# Side-chain swaps in a minibinder against an archaeal zinc-binding protein

The target is a zinc-binding protein from Archaea, or possibly one domain of it. Its site combines a strand with neighboring helices and loops, offering both hydrophobic side chains and backbone hydrogen-bonding groups.

Target sequence: MRVGVVICGANAERGMIMERAVELYSKKYFDRVIQFSACTVAPSPVILSMSGVEGKHLVSVNGCRSRCADLILNKNGVEPRMSVVMDDVIDRPLGKCESCTAFVFPDITEEEATRMAEAIGQAVEEASKD

Starting binder, 81 residues: SRAERREYLAVLLEEASREPADTPERFERTFVRLNERREEARRSGDLDKELLATLAINRWASAAAHGGLTLEQREAVLRSV

Every structure and binding outcome here is computed rather than measured. Each variant alters the binder and is compared with the parent sequence, meaning the best design so far.

## L to Y at position 55

Binder L55, in the third helix, grazes target E19. What does a tyrosine do here? Predicted binding is essentially unchanged, and the leucine stays. Y55 packs against E19, but that contact apparently adds little.

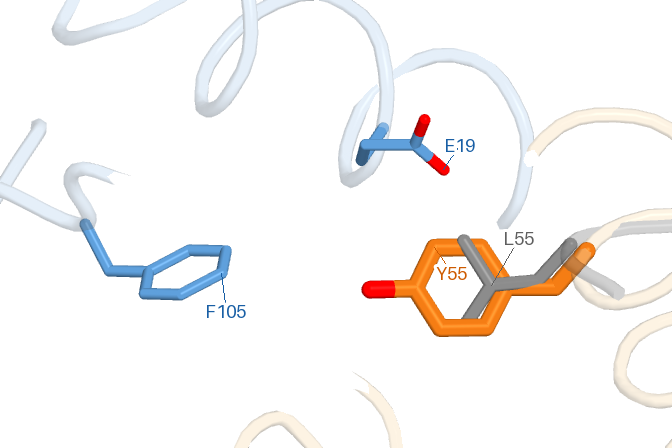
L to Y at position 55 near target E19 and F105, with the old side chain gray, the new one orange and target residues blue. Here and below, any dashes link polar atoms that lie close in one sampled model; the text follows the consensus of the predictions, so the two can differ.

## F to M at position 31

Binder F31, in the second helix, rests against target F36, T40 and I47. Can methionine take its place? The swap is computed to be strongly unfavorable, and no reliable complex emerges. Methionine is hydrophobic too, but its flexible chain probably cannot reproduce a flat ring's fit.

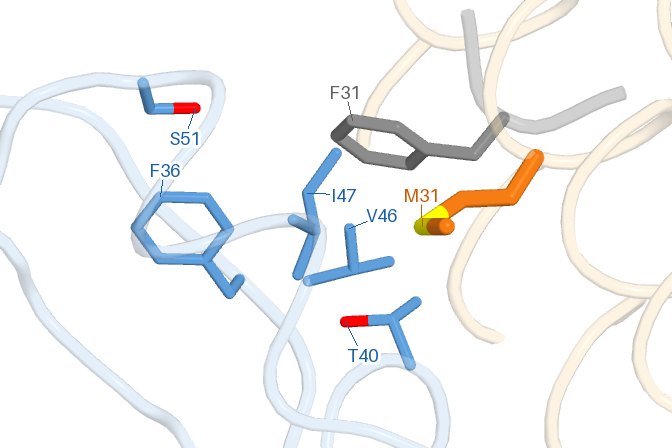
F to M at position 31, with target F36, T40 and I47.

## R to F at position 42

Binder R42, in the second helix, hydrogen-bonds to the backbone of target F30, D31 and V33, packs on D31 and lies near target R2. How does phenylalanine compare? This variant is a better predicted binder and becomes the parent sequence. F42 packs against R2, F30 and D31. Ring packing and relief from neighboring positive charges plausibly outweigh the lost hydrogen bonds.

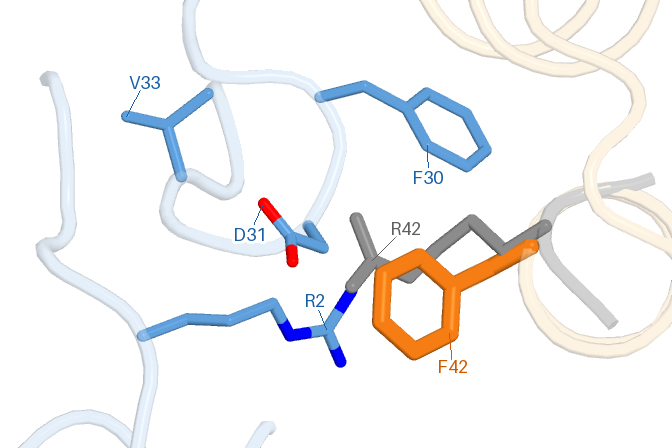
R to F at position 42, with target R2, F30, D31 and V33.

## F to Y at position 31

What if binder F31, lying against target F36, T40 and I47, gains a hydroxyl? The result is a poorer predicted binder, so phenylalanine remains. Y31 keeps T40 and I47 but loses F36, while binder F27 loses its contact with I47. The extra polar group may displace the ring from a close hydrophobic fit.

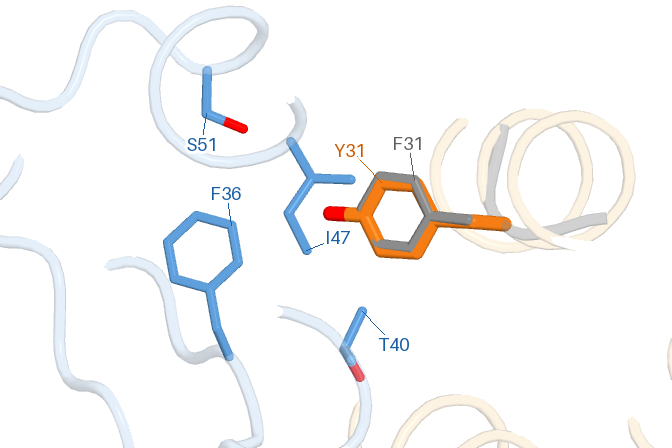
F to Y at position 31, with target F36, T40 and I47.

## E to L at position 50 and L to A at position 51

In the third helix, binder E50 packs on target F30, and binder L51 on target E23. What follows from swapping both? The pair is predicted to be tolerated, without gain, and is not kept. L50 only brushes F30, and A51 has no persistent partner. Elsewhere, binder E28 gains target V46, while binder F27, F42 and L47 lose target I47, F30 and S26, respectively. Those lost contacts may be dispensable, or the effects may cancel.

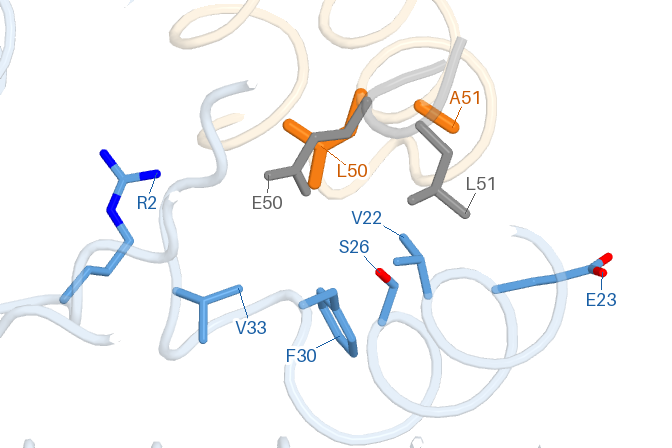
E to L at position 50 and L to A at position 51, near target E23, S26 and F30.

## N to T at position 35

Binder N35, in the second helix, makes only glancing contact with target I34 and S51. Will threonine serve? The swap is predicted to be severely damaging, leaving the binder's placement uncertain. Such light contacts do not explain the loss, though threonine's branching can strain a helix.

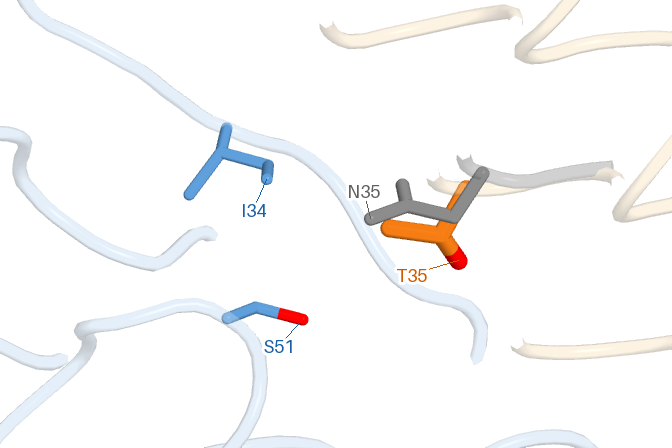
N to T at position 35, overlaid on the parent's pose beside target I34 and S51.

## R to H at position 38

Binder R38 packs along target I34 and hydrogen-bonds to the backbone of target Q35. What happens with histidine? Predicted binding falls sharply, with no dependable docking arrangement. Histidine probably lacks the reach to lie along I34 and meet the strand's backbone.

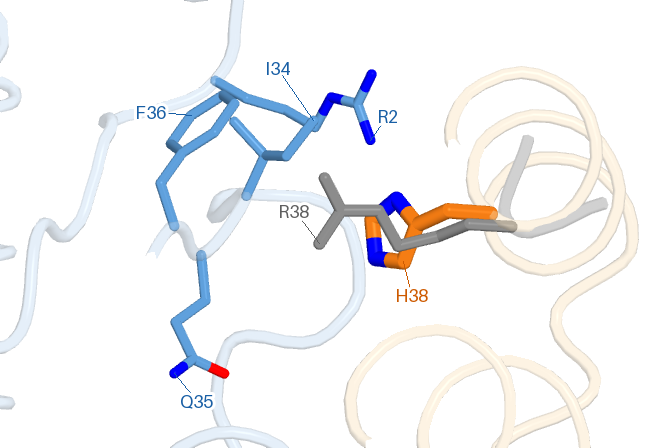
R to H at position 38, overlaid on the parent's pose beside target I34 and Q35.

## F to A at position 42

Binder F42 contacts target R2, F30 and D31. What comes of trimming it to alanine? The variant is a much poorer predicted binder, and its orientation is unresolved. Alanine also avoids repelling R2, so the ring's packing appears to matter in its own right.

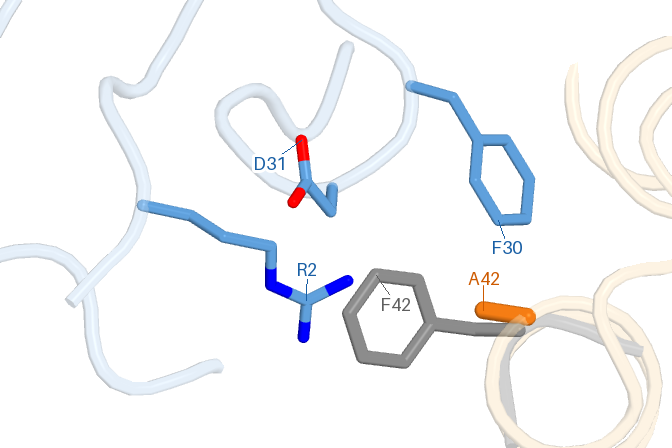
F to A at position 42, overlaid on the parent's pose beside target R2, F30 and D31.

## F to E at position 31 and L to M at position 51

Binder F31 meets target F36, T40 and I47, while binder L51 meets target E23. How do glutamate and methionine fare together? The combination is computed to be highly unfavorable and yields no trustworthy complex. A charge in the hydrophobic patch is the likelier cause, given the other results at position 31, but neither swap is isolated.

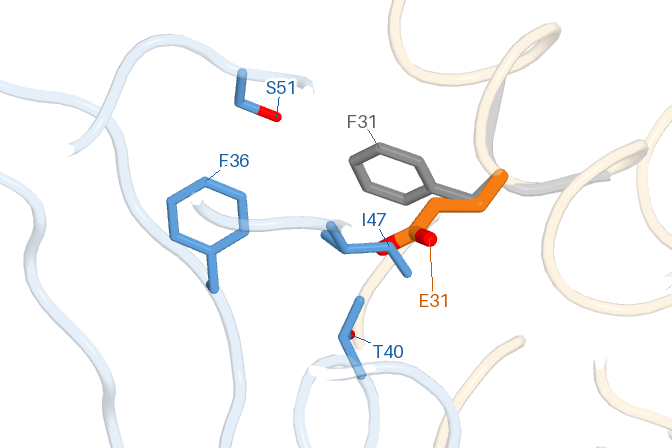
F to E at position 31, overlaid on the parent's pose beside target F36, T40 and I47.

## L to Q at position 55

Binder L55 has just its light contact with target E19. Does glutamine make a difference? It is predicted to be very damaging. Q55 holds no lasting target contact, which hardly accounts for so large a drop. Since tyrosine is tolerated, hydrophobic bulk here may support the binder's own structure.

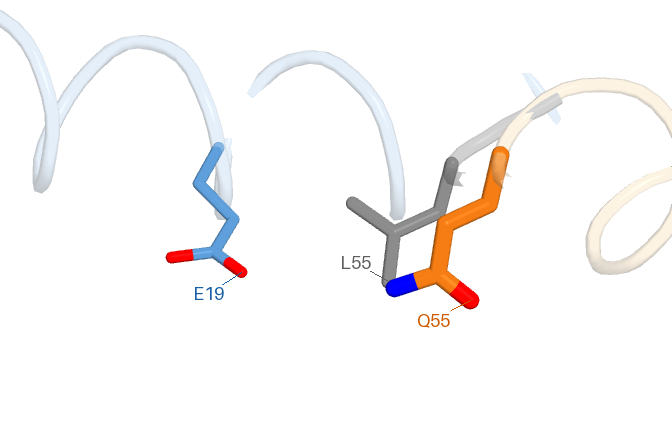
L to Q at position 55, with target E19.

## E to I at position 50 and N to S at position 58

Binder E50 rests on target F30 in the starting model; binder N58 packs on target S37 and hydrogen-bonds to its backbone. What do isoleucine and serine bring? Together they are predicted to be advantageous, and both enter the parent sequence.

I50 skims F30, and S58 skims target S37 and T40. Binder F42 trades target F30 and D31 for I34, and binder R59 loses its salt bridge with target E19. The binder may settle differently against the strand, but these contacts do not clearly explain the gain, and neither swap can be credited alone.

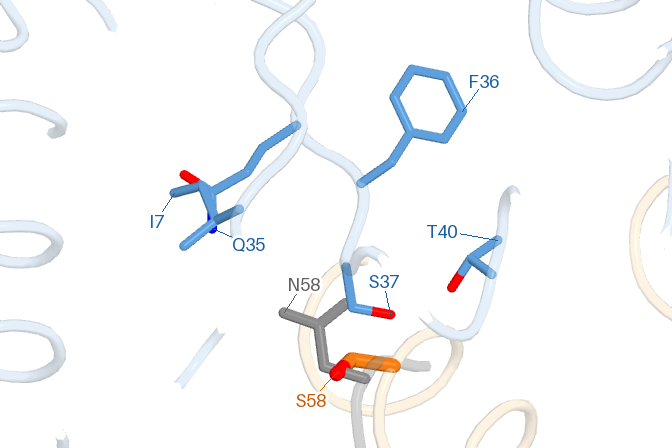
N to S at position 58, with target Q35, F36, S37 and T40.

## F to R at position 42

Binder F42 now packs on target R2 and I34. How does the original arginine behave in this setting? The reversal is computed to be markedly unfavorable, with no well-defined bound arrangement. It probably sacrifices ring packing and restores repulsion with R2.

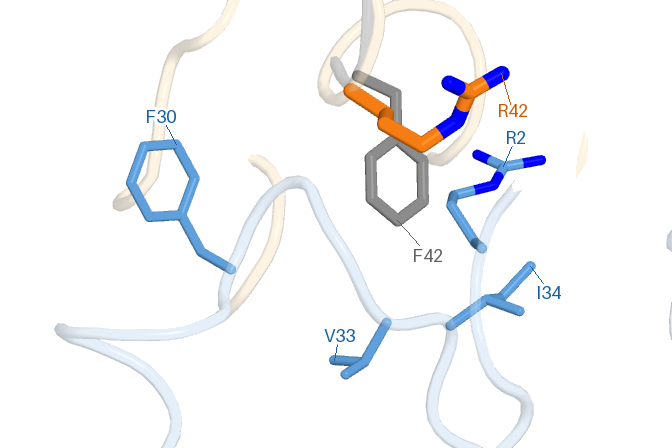
F to R at position 42, overlaid on the parent's pose beside target R2, F30 and I34.

## F to Y at position 27

Binder F27, in the second helix, packs against target T40, P43 and I47. What does a hydroxyl do on this ring? The swap is computed to be favorable, and the variant becomes the parent sequence. Y27 retains P43 and I47 and hydrogen-bonds to the backbone of T40, while binder S58 gains a hydrogen bond to target S37. Unlike at position 31, the hydroxyl finds a partner, which likely explains the benefit.

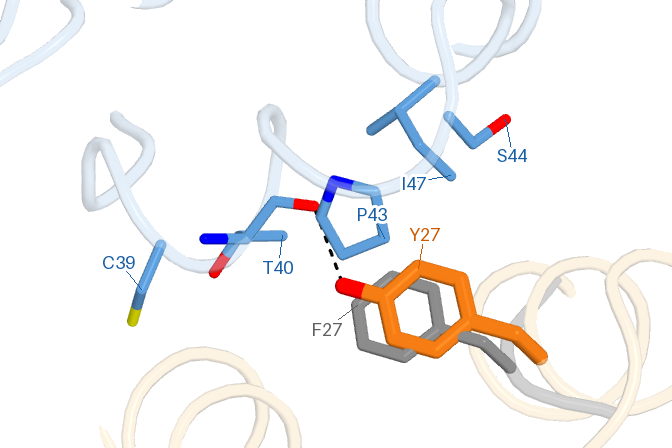
F to Y at position 27, with target T40, P43 and I47.

## E to N at position 28 and A to W at position 61

Binder E28 hydrogen-bonds to target S44 and packs on S44, V46 and M50. Binder A61 sits against target C39 and T40. What is the effect of shortening one and enlarging the other? This is a far poorer predicted binder, with no credible docking. Tryptophan may crowd the target, or asparagine may fall short of S44; the pair cannot tell us which.

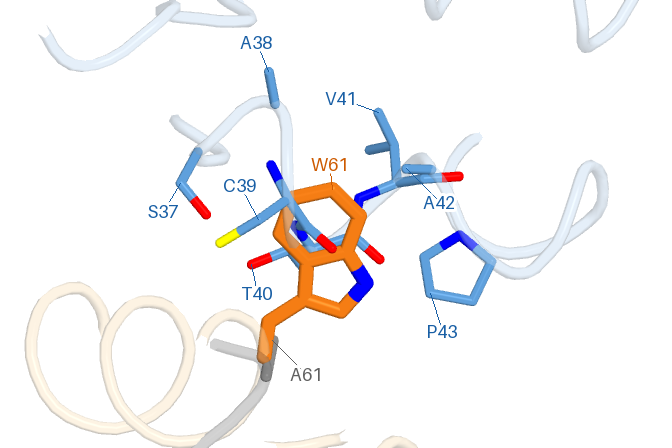
A to W at position 61, overlaid on the parent's pose beside target C39 and T40.

## N to Y at position 35

Binder N35 lies lightly against target I34 and S51. How does an aromatic ring suit this spot? The swap is predicted to be heavily damaging, and the model finds no convincing placement. With threonine also disfavored, asparagine's particular shape and polarity may matter, although its contacts do not reveal why.

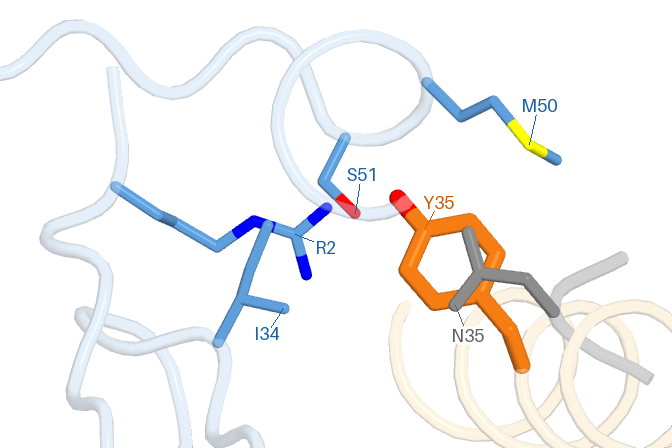
N to Y at position 35, overlaid on the parent's pose beside target I34 and S51.

## A to S at position 61

Binder A61 packs on target C39 and T40. What does serine change? The variant is computed to be strongly unfavorable. S61 hydrogen-bonds to T40 and packs on it, but loses C39. Binder E28 also loses target V46, and binder S58 its hydrogen bond to target S37. Even slight extra bulk may disturb a close approach here.

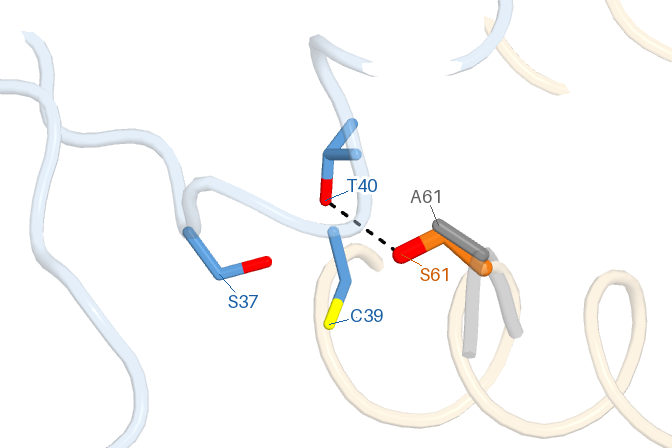
A to S at position 61, with target S37, C39 and T40.

## What the predictions favor

The best design carries Y27, F42, I50 and S58. It is a far better predicted binder than the starting design, with a confidently modelled interface.

Final sequence: SRAERREYLAVLLEEASREPADTPERYERTFVRLNERREEAFRSGDLDKILLATLAISRWASAAAHGGLTLEQREAVLRSV

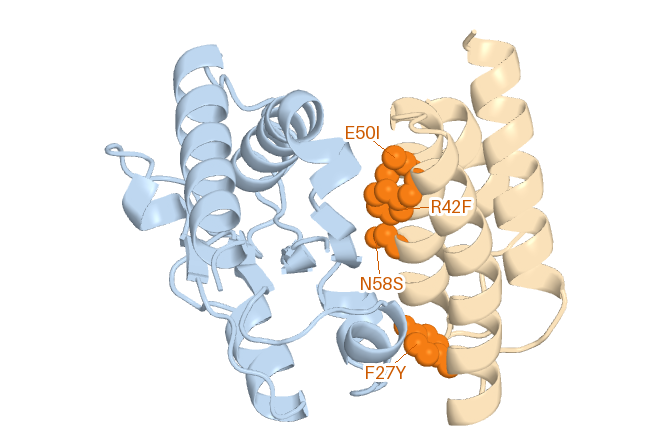
The final complex, with the target pale blue, the binder pale orange and side chains that differ from the start as orange spheres.

The predictions favor aromatic side chains along the binder's second helix: phenylalanine at 31 against target F36, T40 and I47, phenylalanine at 42 against target R2 and I34, and tyrosine at 27, reaching the backbone of target T40. They also favor the long R38 along the target's strand, asparagine at 35, hydrophobic bulk at 55 and a small alanine at 61. Binder I50 and S58 are supported only as a pair. Binder E28 and E39 supply modelled polar links to target S44 and R2, though neither is tested alone.

The predictions argue against a flexible or more polar replacement at 31, a positive charge or tiny side chain at 42, and even a small hydroxyl at 61. Lightly touching positions such as 35 and 55 also call for caution, since sparse contact does not make them free to change.